User: The target is an N-acetyltransferase domain-containing protein from Enterobacterales: MTLQIRQATLADSVLLNEMGFRIYRAHFQHMWVSEAEMNDFLVSEYSLSTLEKSLRDRSVSWYVAETDRPIGFAKLTWQSTIPETELSGVLLNKLYLCPAETSKRYGQLMFERIKELARSNGKDFLWLEVLEQNERARKFYDKQGMQFIKAIVFETASQRSILKIMGISL

The starting design is a 76-residue minibinder: MNKEEFKESLRELFREMGGDLVVRAFLESGRIVYFSLDQEELERLMEEYIEENPSRDDFSDSDFFRYLARIYEARQ

Computed backbone of the complex, before any changes:
């Protein structure tokens, strides 16, 4: 089946809400000490009101990954500066696939298409944040030629996590 | 950790950050607080935290970051 990546519109807000909650839980629920904190985080990221605002925001774009059905999504912020640096470019906020689809090379295809989108938009730098404990994702981005730049602490009432910032020239 | 182990643990963390210590704190109120510390600020705040807890010998990174989040939230 051929992977297609299409830009999301307001009509996709319910789809992104459903996929956001389901796919995040499938990948990351075990990394949260507090289920309540995870749910608050998911509401802050994927509630319908959050998604509707984000889909209207011209500085942000969402994409749906599809075969014969939706299998994942991505979010880009078109210009964002890495905190406490002068490095700026496209922030890949989110790149997620259903767990059943991660072994089919779709991640690499999506990432290549995201780089193509950034280049065609005149961007020369792409960056992202990845959890330190997410070894699979870190190895994936290493293979794509991304390099470590710095780290951020993510703190909640129940836990502390390290987010690694990685970047690549386009 | 005792106070010396605590300070060295945070210094080691700082060295791994690739620059200033940048924190994104997700508070129970639903608010997000962002702050950053250079090395001088980190040292000062560690000493202040220890001085506020003079009889304590069981310091943790999590309690310290919670302390920082409250300080920086109040400064907004």
């Amino acid at each position: 089946m051929t992977l297609q990546i299409r830009q999301a519109t307001l009509a996709d807000s319910v789809l992104l809400n459903e996929m956001g909650f389901r796919i995040y839980r499938a990948h990351f629920q075990h990394m949260w000490v507090s289920e309540a904190e995870m749910n608050d985080f998911l509401v802050s990221e994927y509630s319908l009101s959050t998604l509707e605002k984000s889909l209207r925001d011209r500085s942000v774009s969402w994409y749906v990954a599809e075969t014969d059905r939706p299998i994942g999504f991505a979010k880009l912020t078109w210009q964002s500066t890495i905190p406490e640096t002068e490095l700026s470019g496209v922030l890949l906020n989110k790149l997620y696939l259903c767990p059943a689809e991660t072994s089919k090379r779709y991640g690499q295809l999506m990432f290549e298409r995201i780089k193509e989108l950034a280049r065609s938009n005149g961007k020369d730098f792409l960056w992202l944040e990845v959890l330190e404990q997410n070894e699979r994702a870190r190895k994936f981005y290493d293979k794509q030629g991304m390099q470590f730049i710095k780290a951020i602490v993510f703190e909640t009432a129940s836990q502390r996590s390290i987010l690694k910032i990685m970047g690549i020239s386009l | 950790m005792n106070k010396e182990e605590f300070k060295e643990s945070l210094r080691e963390l700082f060295r791994e950050m690739g620059g200033d210590l940048v924190v994104r704190a997700f508070l129970e109120s639903g608010r997000i607080v962002y702050f950053s510390l250079d090395q001088e600020e980190l040292e000062r705040l560690m000493e202040e935290y220890i001085e506020e807890n003079p009889s304590r010998d069981d310091f943790s990174d999590s309690d310290f970051f919670r302390y920082l989040a409250r300080i920086y939230e109040a400064r907004q």

How does it sit?

Model: Structures and binding changes alike are computed here, not measured in the lab. The binder's first strand pairs with a target strand, through backbone hydrogen bonds from V22, R24 and F26 to target V153 and E155. Binder R24 forms a salt bridge with target E129, and F26 rests against target D40, F41, F154 and T156. Binder S36 hydrogen-bonds to target E84, while the third helix meets target R160.

User: Does D20→I + D61→L in the binder damage the interface?

Model: No, it is predicted to benefit binding, and becomes the reference. In a binder loop, I20 packs against target E84, where D20 put like charges together. In the third helix, L61 trades a salt bridge with target R160 for packing. Relieved repulsion may help, though neither substitution is isolated.

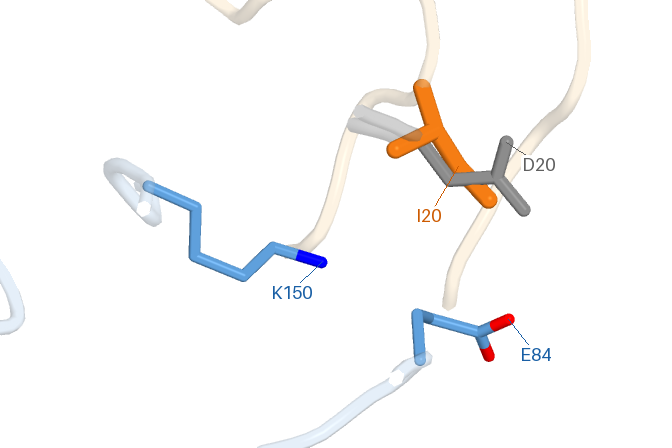
D20→I, old side chain gray and new orange, with target E84 and K150 in blue. These views use one predicted model apiece and draw its polar contacts as dashes; the text follows the consensus of the predictions, so the two can differ.

User: Is S36→R + S62→Y deleterious to binding?

Model: Yes, severely, by prediction, and no reliable pose emerges. In the reference, second-strand S36 hydrogen-bonds to target E84, and third-helix S62 to target R160. Much larger side chains may not fit at one or both sites.

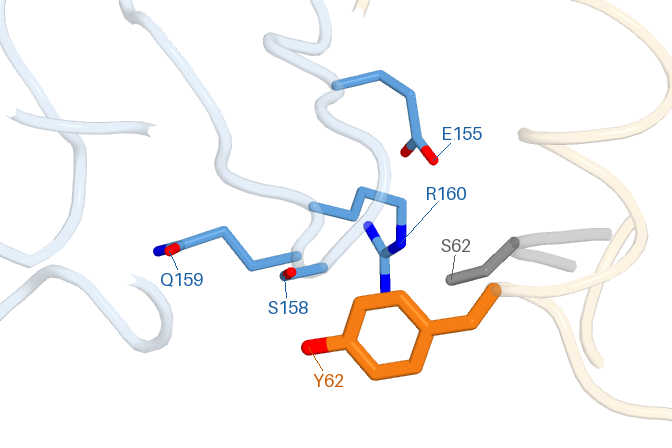
S62→Y near target E155 and R160.

User: Is S36→Y + L61→K tighter or looser than the reference?

Model: Far looser, as modelled, with its placement uncertain. Tyrosine may disrupt serine's hydrogen bond to target E84, and lysine brings positive charge toward target R160. Either could be responsible.

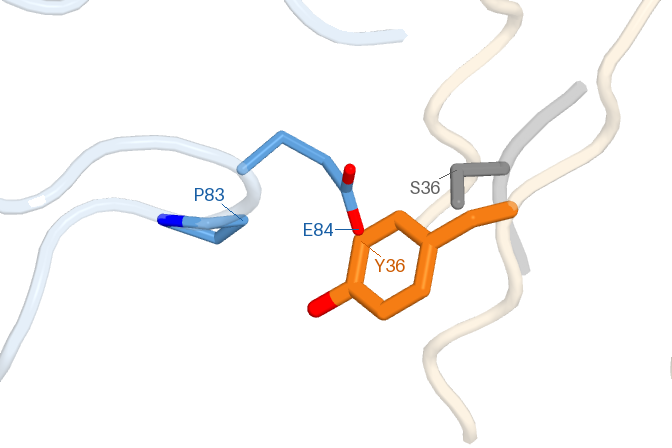
S36→Y near target P83 and E84.

User: Does F26→G + F65→W strengthen, weaken or preserve binding?

Model: It greatly weakens it, by this estimate, leaving no dependable pose. Glycine removes the ring lying between the target's helix and strand, while tryptophan enlarges a third-helix residue beside target E155 and R160. Lost packing and crowding are both plausible.

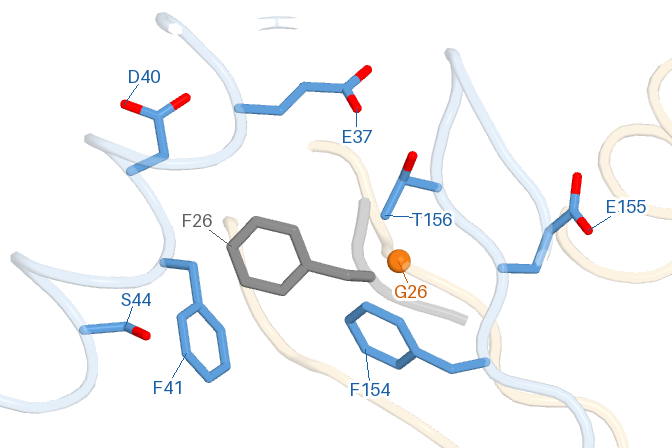
F26→G, laid onto the reference pose, with target D40, F41, F154 and T156.

User: Does A25→G favour binding or disfavour it?

Model: It strongly disfavours predicted binding, and the binder cannot be placed confidently. A25 only grazes target E155, so contacts explain little. Glycine's flexibility may unsettle the pairing strand.

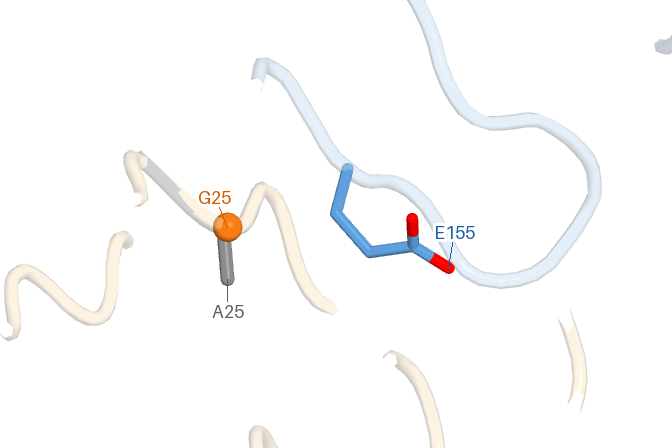
A25→G beside target E155.

User: Does L13→A + F65→Q damage the interface?

Model: Yes, binding is expected to suffer greatly, with no trustworthy pose. First-helix L13 has no steady target contact, whereas F65 lies against target E155 and R160. Losing two large hydrophobic side chains might weaken the binder's fold as well as the interface.

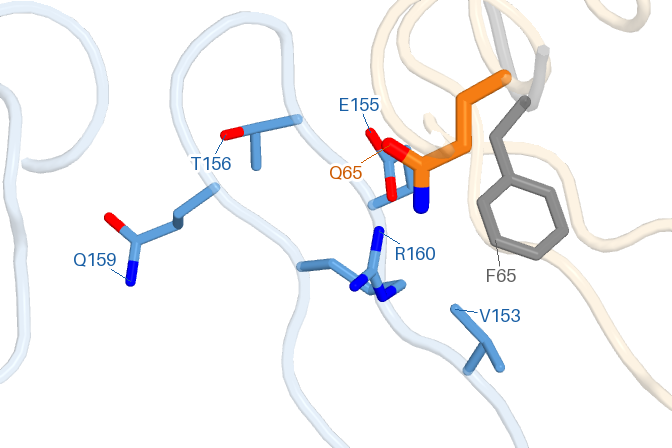
F65→Q, laid onto the reference pose, with target V153, E155 and R160.

User: Is M17→A + L61→E deleterious?

Model: Yes, the prediction is much worse and the pose unresolved. Alanine shortens a first-helix side chain that covers target A151, I152 and I162. Glutamate could in principle pair with target R160, but this round cannot separate the two effects.

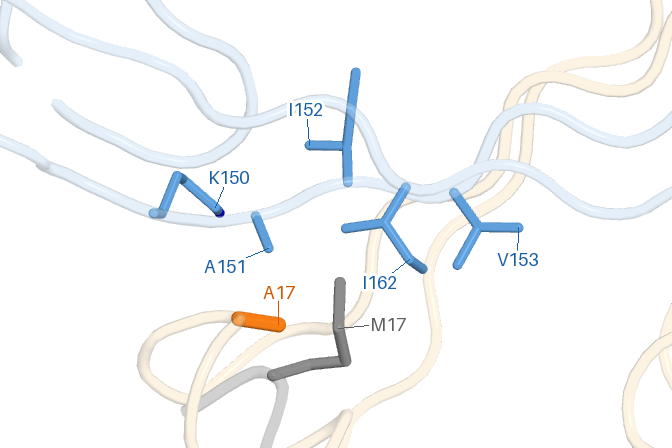
M17→A near target A151, I152 and I162.

User: Is the L13→S variant tighter or looser?

Model: Looser, by prediction. S13 brushes target R160 and binder F65 gains contact with target V153, neither of which explains the decline. Leucine may support the binder's own packing.

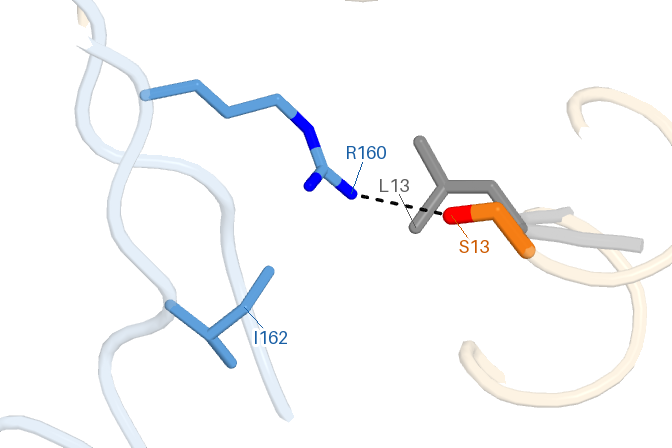
L13→S with target R160 and I162.

User: What is your estimate for R24→V + S62→A?

Model: Computed binding weakens sharply, and no convincing pose remains. Valine cannot form arginine's salt bridge with target E129, nor alanine serine's hydrogen bond to target R160. This round alone cannot apportion the loss.

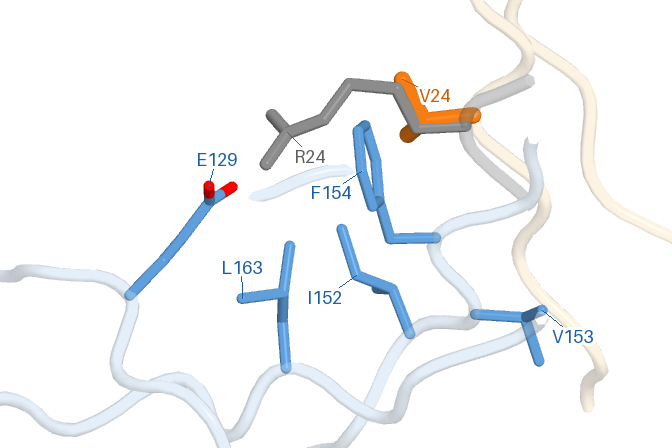
R24→V, laid onto the reference pose, with target E129 and F154.

User: Does S62→E favour binding or disfavour it?

Model: It favours predicted binding and joins I20 and L61 in the reference. The hydrogen bond to target R160 becomes a salt bridge, and binder F65 gains packing against target V153. Charge pairing plausibly helps in this setting.

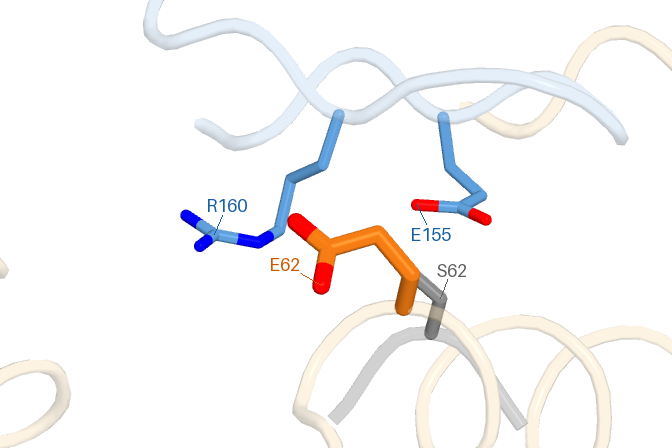
S62→E beside target E155 and R160.

User: Does Y34→E + E62→A damage the interface?

Model: No, a large benefit is predicted, and this becomes the reference. On the second strand, Y34 has no steady target contact, while E34 grazes target P83 and I152. A62 gives up the salt bridge and only skims target E155 and R160. Binder L13 now meets target V153, but E28 leaves target A157, and F65 leaves target V153 and R160. The binder may settle differently, though these contacts do not clearly explain the gain or say which substitution supplies it.

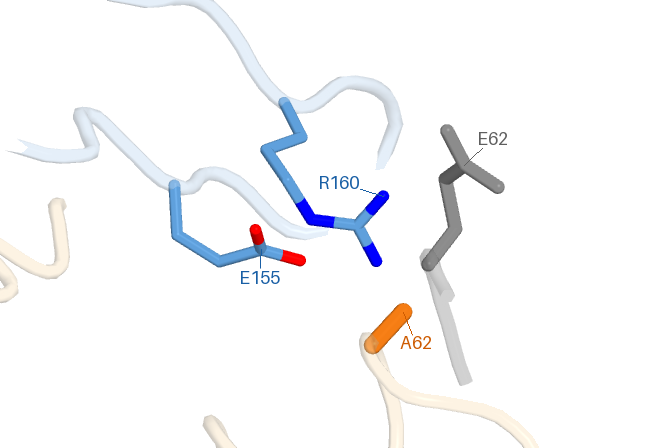
E62→A beside target E155 and R160.

User: Is F65→H deleterious?

Model: Yes, strongly so, as modelled. Histidine adds a hydrogen bond to target E155 and contacts with target V153 and R160, yet binder M17 loses target V153 and I162. The new contacts may not repay the cost of burying a more polar ring and disturbing that packing.

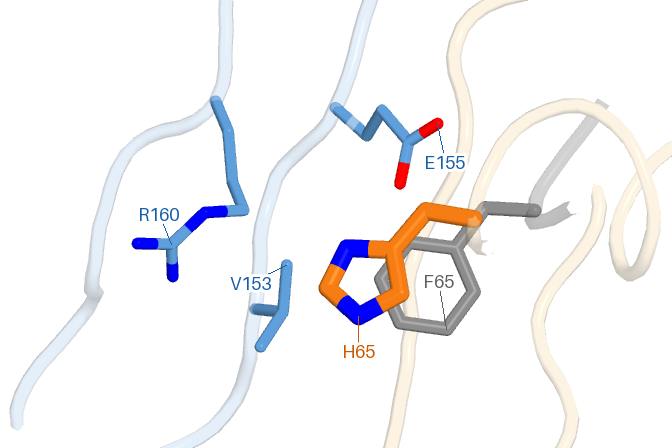
F65→H with target V153, E155 and R160.

User: Is the E34→D variant tighter or looser?

Model: Looser, the prediction says. Aspartate keeps the charge but loses the light touch on target P83 and I152, and binder L13 loses target V153. This suggests that reach matters here, beyond charge alone.

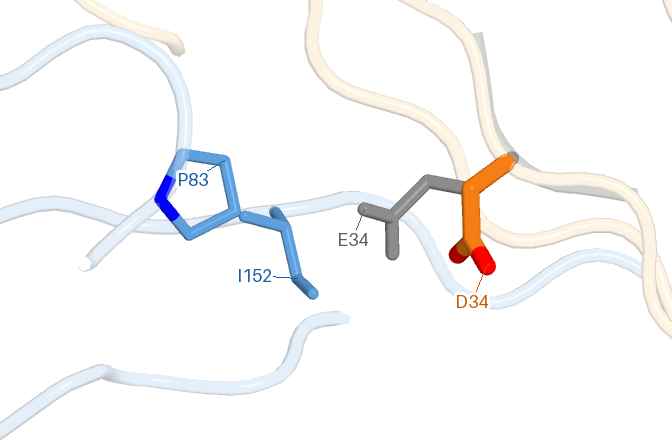
E34→D near target P83 and I152.

User: Does I20→S strengthen, weaken or preserve binding?

Model: It roughly preserves it, by this estimate, so the reference keeps I20. Serine still lies against target E84 and adds a hydrogen bond to target K150. A hydrophobic side chain seems unnecessary at this loop position.

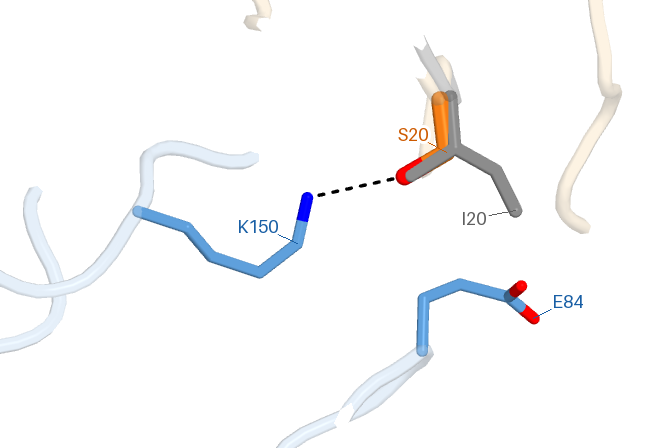
I20→S with target E84 and K150.

User: Does R24→V alone favour binding or disfavour it?

Model: It heavily disfavours predicted binding, leaving the pose uncertain. Valine generally suits strands, so the likely cost is losing arginine's salt bridge to target E129 and its long contact with target F154.

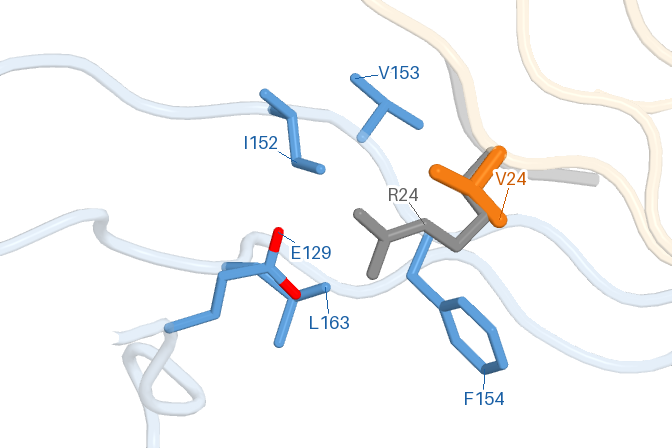
R24→V, laid onto the reference pose, with target E129, F154 and L163.

User: Does F26→R + S36→M damage the interface?

Model: Yes, modelled binding suffers badly. R26 keeps the strand pairing and hydrogen-bonds to target S44 and the backbone of target D40, but loses target T156. M36 touches target E84 without serine's hydrogen bond. That missing bond, or partly burying a charge at position 26, could be the cost.

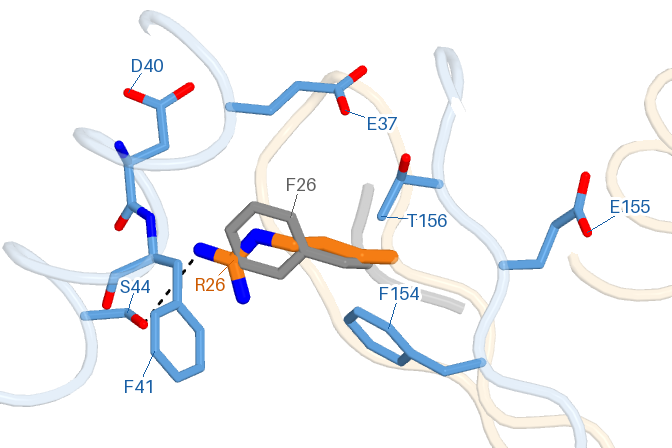
F26→R among target D40, F41, S44 and F154.

User: Is F26→D + E34→I deleterious?

Model: Yes, a steep loss is predicted, without a reliable pose. Aspartate replaces the ring with negative charge near target E37 and D40, while isoleucine removes the glutamate near target P83. Both may contribute.

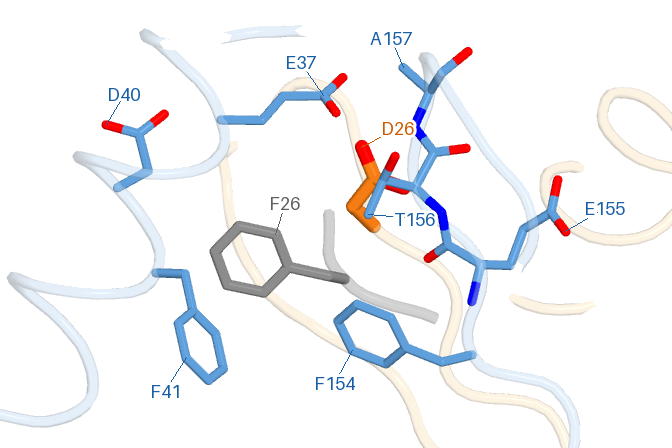
F26→D, laid onto the reference pose, with target E37, D40, F41 and F154.

User: Is the F26→M variant tighter or looser?

Model: Neither; predicted affinity about matches the reference, which keeps F26. Methionine retains the strand pairing and the contacts with target F41, F154 and T156, touching target E37 in place of D40. Hydrophobic bulk seems sufficient without a ring.

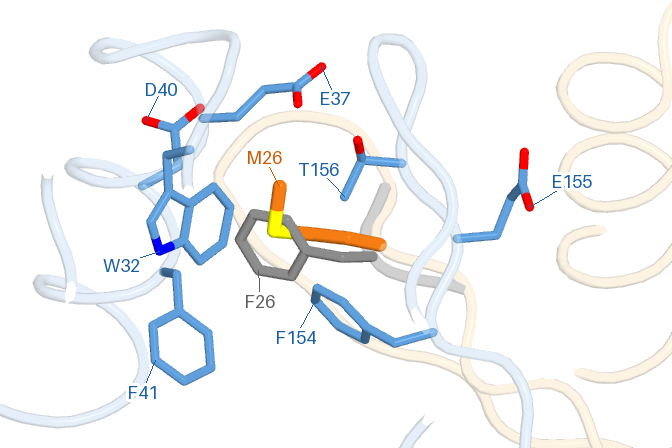
F26→M among target E37, F41, F154 and T156.

User: Which design comes out best overall?

Model: The one from round eleven, predicted to bind far better than the start. It carries D20→I + Y34→E + D61→L + S62→A: MNKEEFKESLRELFREMGGILVVRAFLESGRIVEFSLDQEELERLMEEYIEENPSRDDFSLADFFRYLARIYEARQ

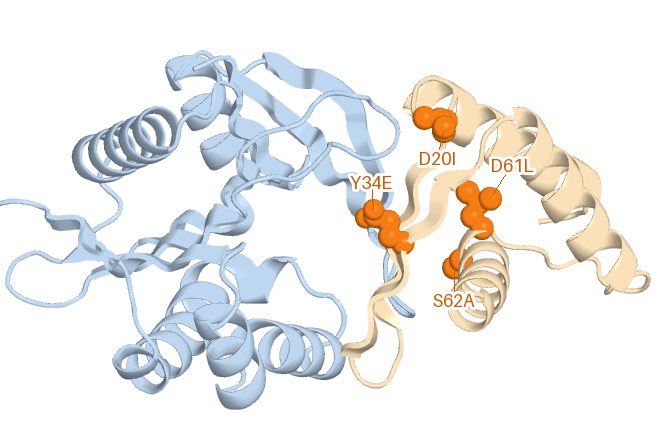
The final complex, target pale blue and binder pale orange, with side chains that differ from the start as orange spheres.

User: What does this target want from a binder?

Model: The predictions favour a strand paired with target V153 and E155, carrying arginine at 24 for target E129 and phenylalanine or methionine at 26 for target F41 and F154. Around it, they favour hydrophobic helix residues: L13 and M17 against target V153, F65 against target E155, and L61 against target R160. Binder position 34 does better with glutamate than aspartate, 20 accepts isoleucine or serine, and 62 needs no salt bridge when E34 is present. Binder S36 supplies a hydrogen bond to target E84, though its value, like that of M17 and L61, rests on paired substitutions.

They argue against glycine at 25, valine at 24, serine at 13 and histidine at 65 and, less directly, against charge at 26 or bulk at 36. Extra hydrogen bonds are no guarantee of better predicted binding when hydrophobic packing is given up for them.